Interviewer: We have a nanobody directed at a DUF3850 domain-containing protein from Enterobacterales.

The target sequence is: MRKIHCLKITPEHFEAVCNGTKKAELRINDRNFHCGDYLLLCEFKSEFTPDVILVEVTHILPVKDFINSGSDWVVLSISTTPHDYAIEILAAKLRELS

The starting design is: EVQLVESGGGLVKPGGSLRLSCAASGFPVDSALMAWFRQAPGKEREFVSAIFGNGRTYYVDSVKGRFTISRDNAKNSLYLQMNSLRAEDTAVYYCAALLVDGGTDGLLGYWGQGTLVTVSS

Backbone model:
């Protein structure tokens, strides 16, 4: 079952994801990420803004395979979701929640 | 406690207009993905329109140019202006909110109880 993970993202990184130049996220794997999961990236400054973007996790690279001090970290390869498809995914999630 | 309360439904003739309102409590409407869905008799609940946090709006093709979604942050309310109504717009209309939970599996979904729109001669 695919999960949707909500993650905070800085405005600069949010813009880069939106315009397609940022295709990876470096995160502590505290969410048990799996390929095929979605990230709902939520723009955050000193306070939460209501800007979000939905991306799919396409690959997970454990940092510990390369750096001993990186034991909990992963690099998530991400792909932007077309707007119409993102709406269908979020609408399906809304039907499931309630 | 989160609540969504719709109003403004009723009986209207084809070509007419209605404005639906959704009063939200327990969260700011500009901190959520706000949406309208509708359910016609014997059919599944279908997406109608959404407004994103940055104010960007989206509409299913069948309502584009006729319906306008908006929100009023001061009144903490979501609106759907429905113009040029057709018989196929007859449905129960639902307000929905998708909120970001700050640390778990991420999403909380809420629905109103619905308001009936009947478009008939």

How does it sit?

Designer: All structures and shifts in binding here come from computation, not experiment. Numbering runs sequentially along each chain, with no antibody scheme.

The binder lies along a target helix. Its L33 and L98 meet target L90, while its F37, A96, L98 and W111 surround target L94. Binder F47, F52 and Y58 gather at target I87. From CDR3, V100 and L107 reach the target's strands around C6.

Interviewer: Does L107Y make the binder stick better to the target?

Designer: No, predicted binding gets worse. This CDR3 leucine rests against target I4, C6 and K93, and with tyrosine the binder has no reliable placement. The larger, polar-tipped ring probably fits poorly there. The start remains the working design.

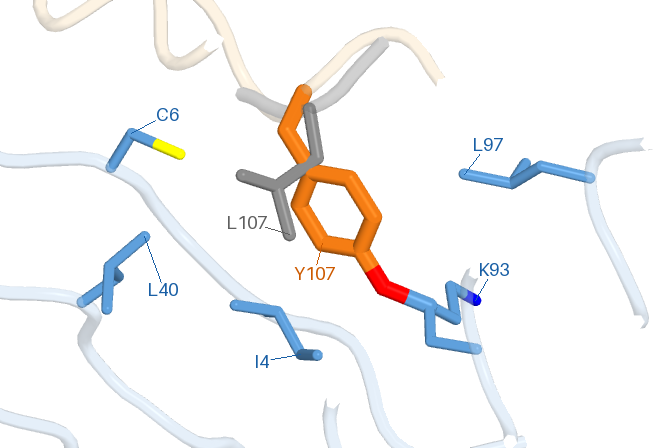
L107Y near target I4, C6 and K93, with the old side chain gray, the new one orange and target residues blue. Each close-up shows one of several predicted models, with close polar atoms joined by dashes; the description keeps to bonds found in a majority of the models.

Interviewer: What's the binding verdict on R56N?

Designer: Indifferent, with no real difference predicted. The CDR2 arginine only grazes target H83, and asparagine finds no lasting partner. Elsewhere, binder D105 gains a salt bridge to target R31, while binder N54 and W111 lose their packing on target D51 and R95, respectively. These shifts may offset each other. R56 stays.

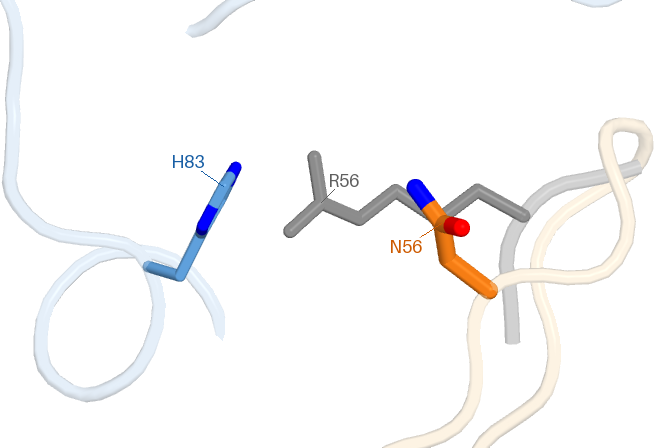
R56N beside target H83.

Interviewer: Does F52M strengthen or weaken the complex?

Designer: It strengthens it greatly in the prediction. The CDR2 phenylalanine touches target V52 and I87, whereas methionine keeps only I87. Binder N54 also lets go of target D51, and binder Y58 of target H83. Lost contacts don't explain a gain, but a flexible side chain may settle against the helix more easily than a rigid ring. F52M enters the working design.

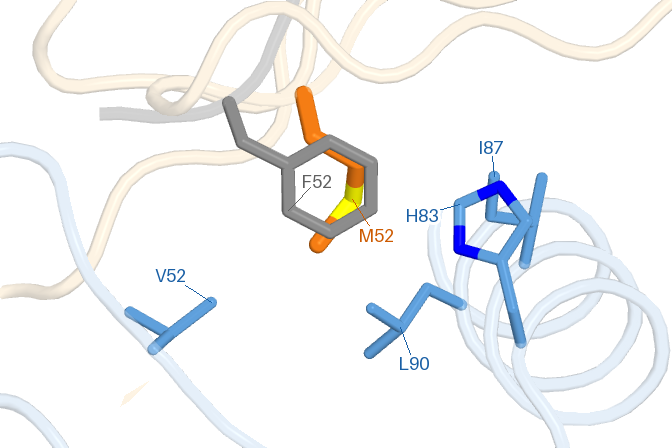
F52M among target V52, H83, I87 and L90.

Interviewer: Does adding L33M improve the hold?

Designer: Yes, it improves computed binding. Both side chains at this CDR1 position lie against target L90, so no new partner accounts for it. Methionine is still hydrophobic, but longer and unbranched, and may follow the surface more closely. It is carried forward with F52M.

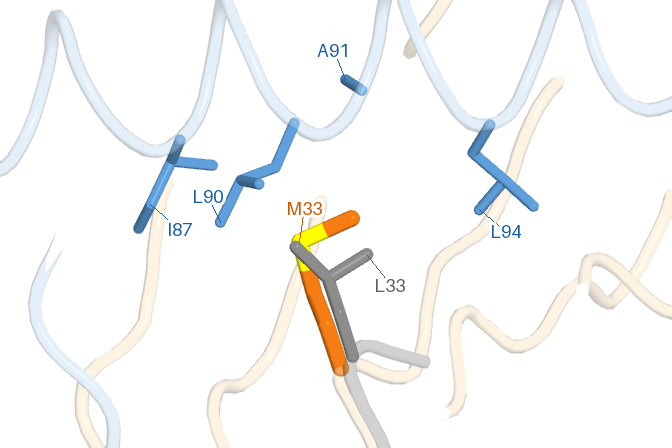
L33M facing target I87, L90, A91 and L94.

Interviewer: What's the verdict on Y58N?

Designer: Neutral, as predicted binding hardly moves. In the working design, this CDR2 tyrosine covers target D84, I87 and E88 and hydrogen-bonds to E88. Asparagine keeps D84 and I87, bonding to the D84 backbone instead. Binder M52 picks up target L90 as binder F47 leaves target I87. One polar arrangement seems to stand in for another, and Y58 is retained.

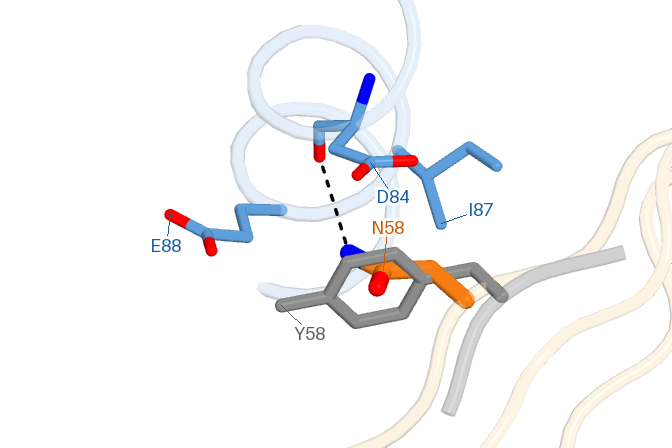
Y58N alongside target D84, I87 and E88.

Interviewer: Is the complex stronger or weaker with A96L?

Designer: It is predicted to be far weaker. This alanine at the base of CDR3 sits directly against target L94, and the leucine variant finds no convincing binding position. With binder F37, L98 and W111 already around that target residue, there is probably room for little more than a methyl group. Alanine stays.

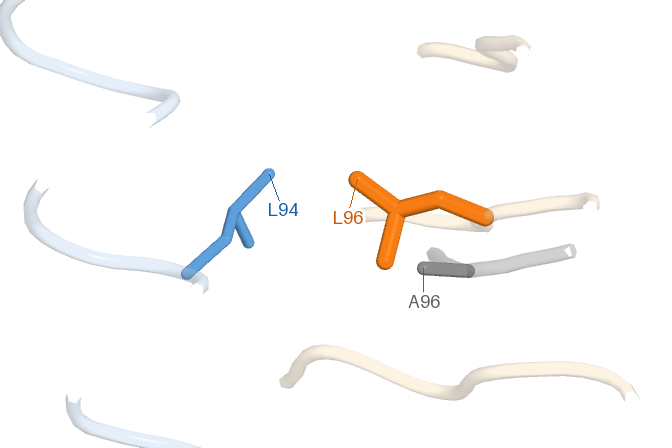
A96L next to target L94.

Interviewer: Does L107H help the binder stick?

Designer: No, modelled binding is much worse. Leucine's packing on target I4, C6 and K93 gives way to an arrangement too uncertain to interpret. Histidine and tyrosine both bring flat rings with polar atoms, which suggests this patch prefers an aliphatic side chain. The working design keeps L107.

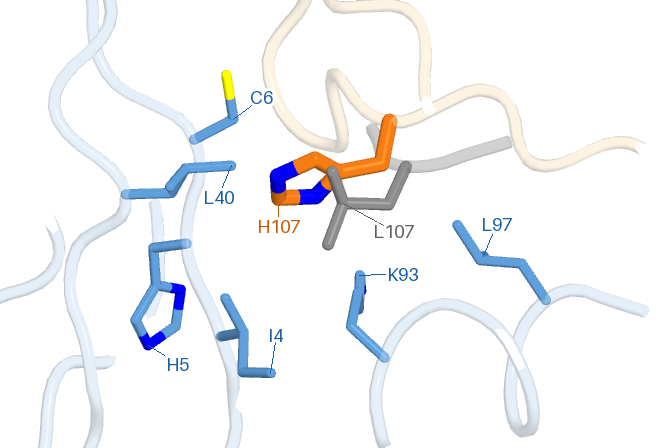
L107H with target I4, C6, L40, K93 and L97.

Interviewer: How do you judge G109W?

Designer: Strongly unfavorable, with much weaker binding expected. This CDR3 glycine just brushes target L94 and L97. With tryptophan, the binder cannot be placed with confidence. The indole may crowd the helix, or the loop may need glycine's backbone freedom. G109 remains.

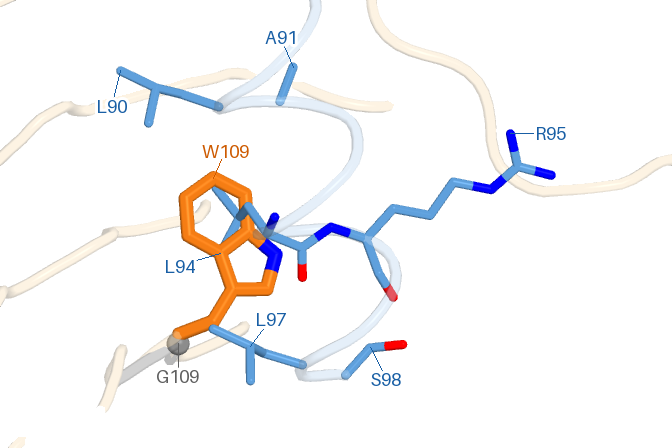
G109W laid onto the earlier design's pose, near target L94, R95 and L97.

Interviewer: Does N54Q strengthen or weaken the complex?

Designer: Neither, according to the prediction. The CDR2 asparagine skims target P50 and D51, and the longer glutamine adds only a faint touch on target V52. Both amides seem too loosely engaged for the extra length to matter, so N54 stays.

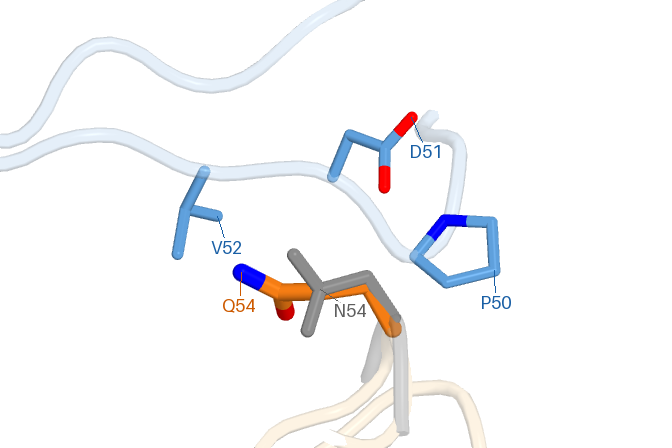
N54Q beside target P50, D51 and V52.

Interviewer: Does the binder stick better with A97G?

Designer: No, computed binding stays roughly where it was. Either residue at this CDR3 position makes only marginal contact with target L94, so the methyl group apparently contributes little. The change is not kept.

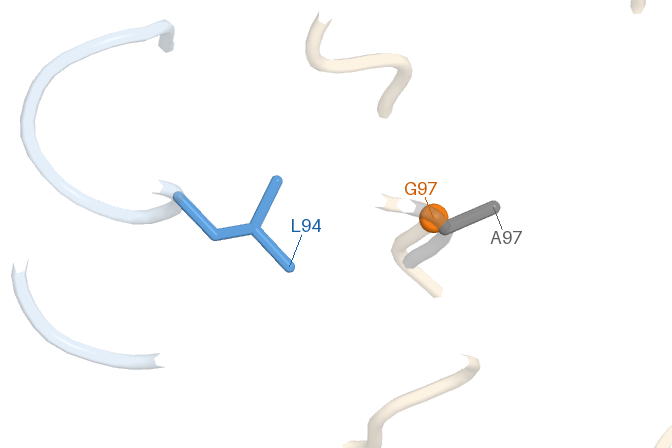
A97G near target L94.

Interviewer: What's the binding verdict on D105L?

Designer: Favorable, with stronger binding predicted. In the working design, this CDR3 aspartate forms a salt bridge with target R31. Leucine gives that up and nestles against target C6, K8 and F48. Covering cysteine, phenylalanine and the hydrocarbon part of lysine plausibly pays more than a charge pair that competes with water. D105L joins F52M+L33M.

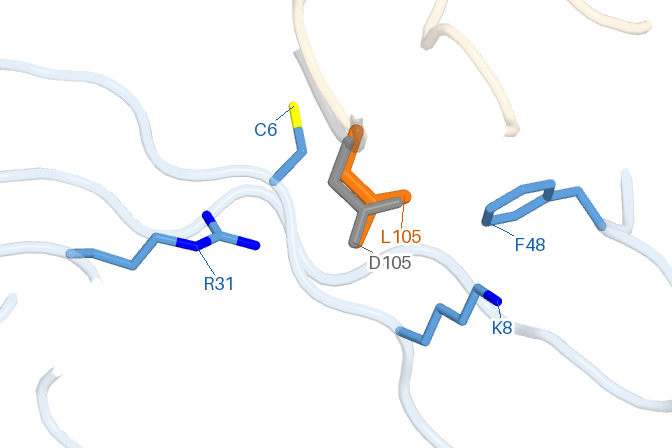
D105L among target C6, K8, R31 and F48.

Interviewer: Does A35L tighten or loosen the complex?

Designer: It loosens it in the model. The CDR1 alanine scarcely reaches target L94, while leucine presses on target A91 and L94. Binder M33 gains target I87, but binder Y58 shifts to target H83, losing D84 and E88 along with its hydrogen bond. The added bulk may disturb how the helix is seated. A35 stays.

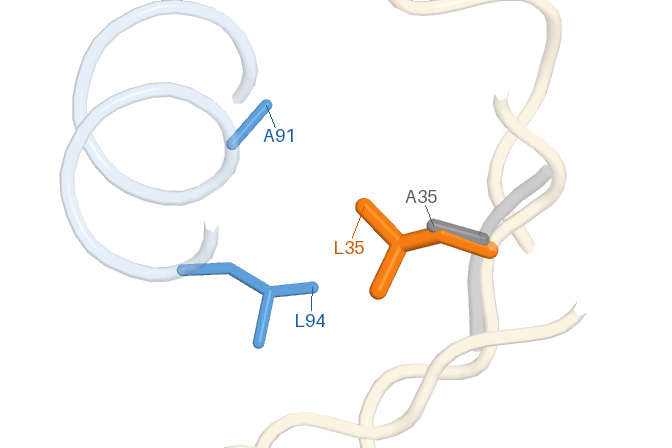
A35L facing target A91 and L94.

Interviewer: Does M52Y give a better grip on the target?

Designer: No, it makes predicted binding worse. Methionine touches target I87, and tyrosine touches both I87 and L90. The extra contact doesn't explain the decline, though the result agrees with the idea that a stiff ring suits this spot less well. Methionine is retained.

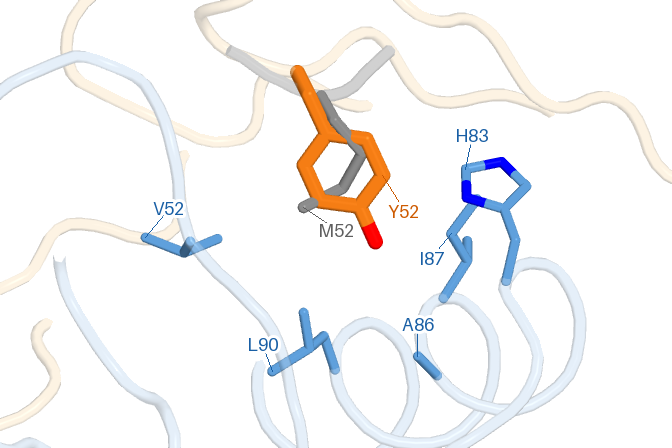
M52Y with target V52, H83, I87 and L90.

Interviewer: Where does V100I come out?

Designer: About level in computed binding. Both branched hydrophobic residues lie on target C6 and C42, so the extra carbon finds no new partner. Binder W111 gains a hydrogen bond to the backbone of target L97, without evident benefit. The working design keeps valine.

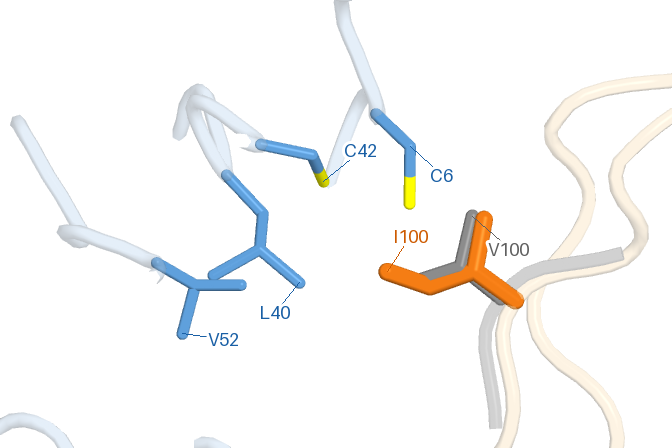
V100I near target C6, L40, C42 and V52.

Interviewer: Does Y58F strengthen or weaken the complex?

Designer: It is predicted to do neither. Phenylalanine preserves the packing on target D84, I87 and E88 but lacks the hydroxyl that bonds to E88. Together with the asparagine variant, that suggests this particular hydrogen bond is dispensable. Y58 stays.

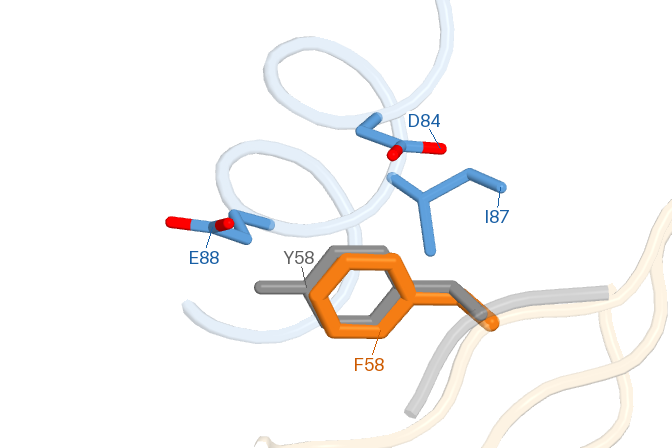
Y58F alongside target D84, I87 and E88.

Interviewer: Does M33W make the binder hold on better?

Designer: No, expected binding is far worse. Methionine now meets target L90 and L94, and tryptophan spreads onto I87 and A91 as well. However, binder Y58 loses both its packing and its bond with target E88, and binder V100 loses target C42. The big ring may act as a wedge, lifting other parts of the interface. M33 remains.

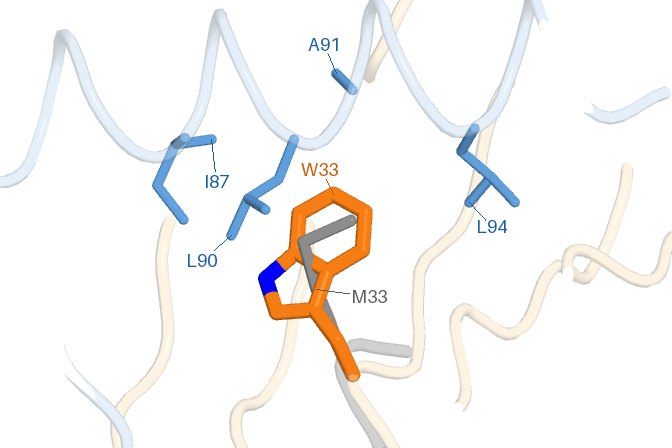
M33W facing target I87, L90, A91 and L94.

Interviewer: What's the verdict on M52F, restoring the starting residue?

Designer: Unfavorable, with weaker binding predicted. Phenylalanine adds target L90 to methionine's contact with I87, but binder F37 parts from target R95, and binder Y58 from target E88. Methionine thus leads phenylalanine in both backgrounds, plausibly through its flexibility, and it stays.

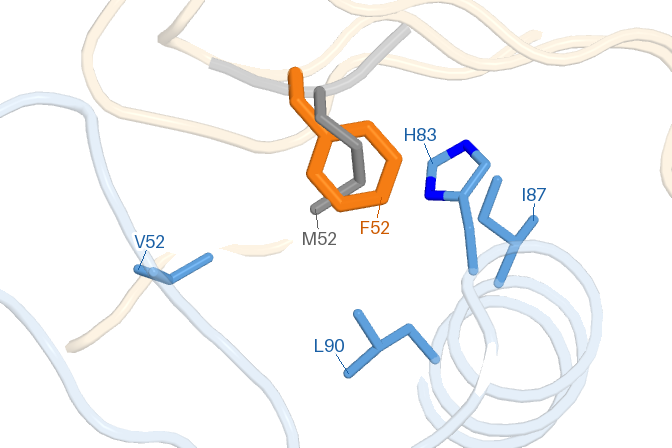
M52F among target V52, H83, I87 and L90.

Interviewer: Is the complex stronger or weaker with D30Y?

Designer: Neither, as modelled. Aspartate and tyrosine at this CDR1 position both make only glancing contact with target P50. The site seems too peripheral for charge or size to count for much, and D30 is kept.

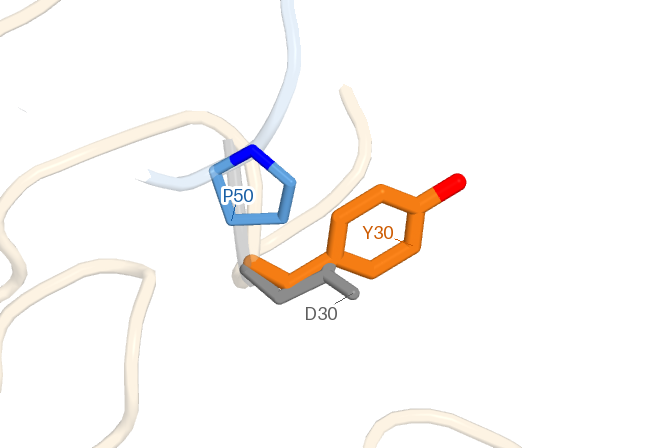
D30Y beside target P50.

Interviewer: Which design ranks best overall?

Designer: The one carrying L33M+F52M+D105L. It is predicted to bind far better than the start, and its interface is modelled with confidence.

Its sequence is: EVQLVESGGGLVKPGGSLRLSCAASGFPVDSAMMAWFRQAPGKEREFVSAIMGNGRTYYVDSVKGRFTISRDNAKNSLYLQMNSLRAEDTAVYYCAALLVDGGTLGLLGYWGQGTLVTVSS

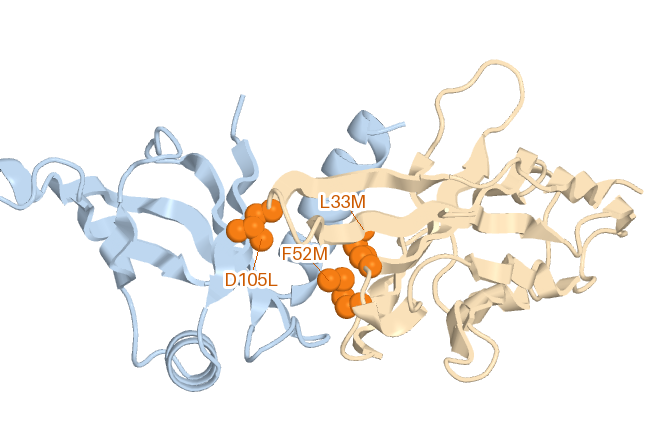
The whole final complex, with the target pale blue, the binder pale orange and the side chains from L33M+F52M+D105L as orange spheres.

Interviewer: What does this target want from a binder?

Designer: The predictions favor well-fitted hydrophobic cover on two surfaces. On the target helix bearing I87, L90, A91 and L94, they favor flexible methionines at binder positions 33 and 52 and a small alanine at 96. Binder L98 and the framework aromatics F37, F47 and W111 complete that face, and binder E44 and R45 make polar contacts with target R95, though no step tests these. Around target C6, they favor aliphatic binder residues: leucine at 105 and 107, and valine or isoleucine at 100.

Binder positions 30, 54, 56, 58 and 97 tolerate the changes tried, without gain. The things to avoid are aromatic rings at 52, polar rings at 107, tryptophan at 33 or 109, and added bulk at 35 or 96. Along this helix, a larger side chain can touch more of the target and still lower predicted binding.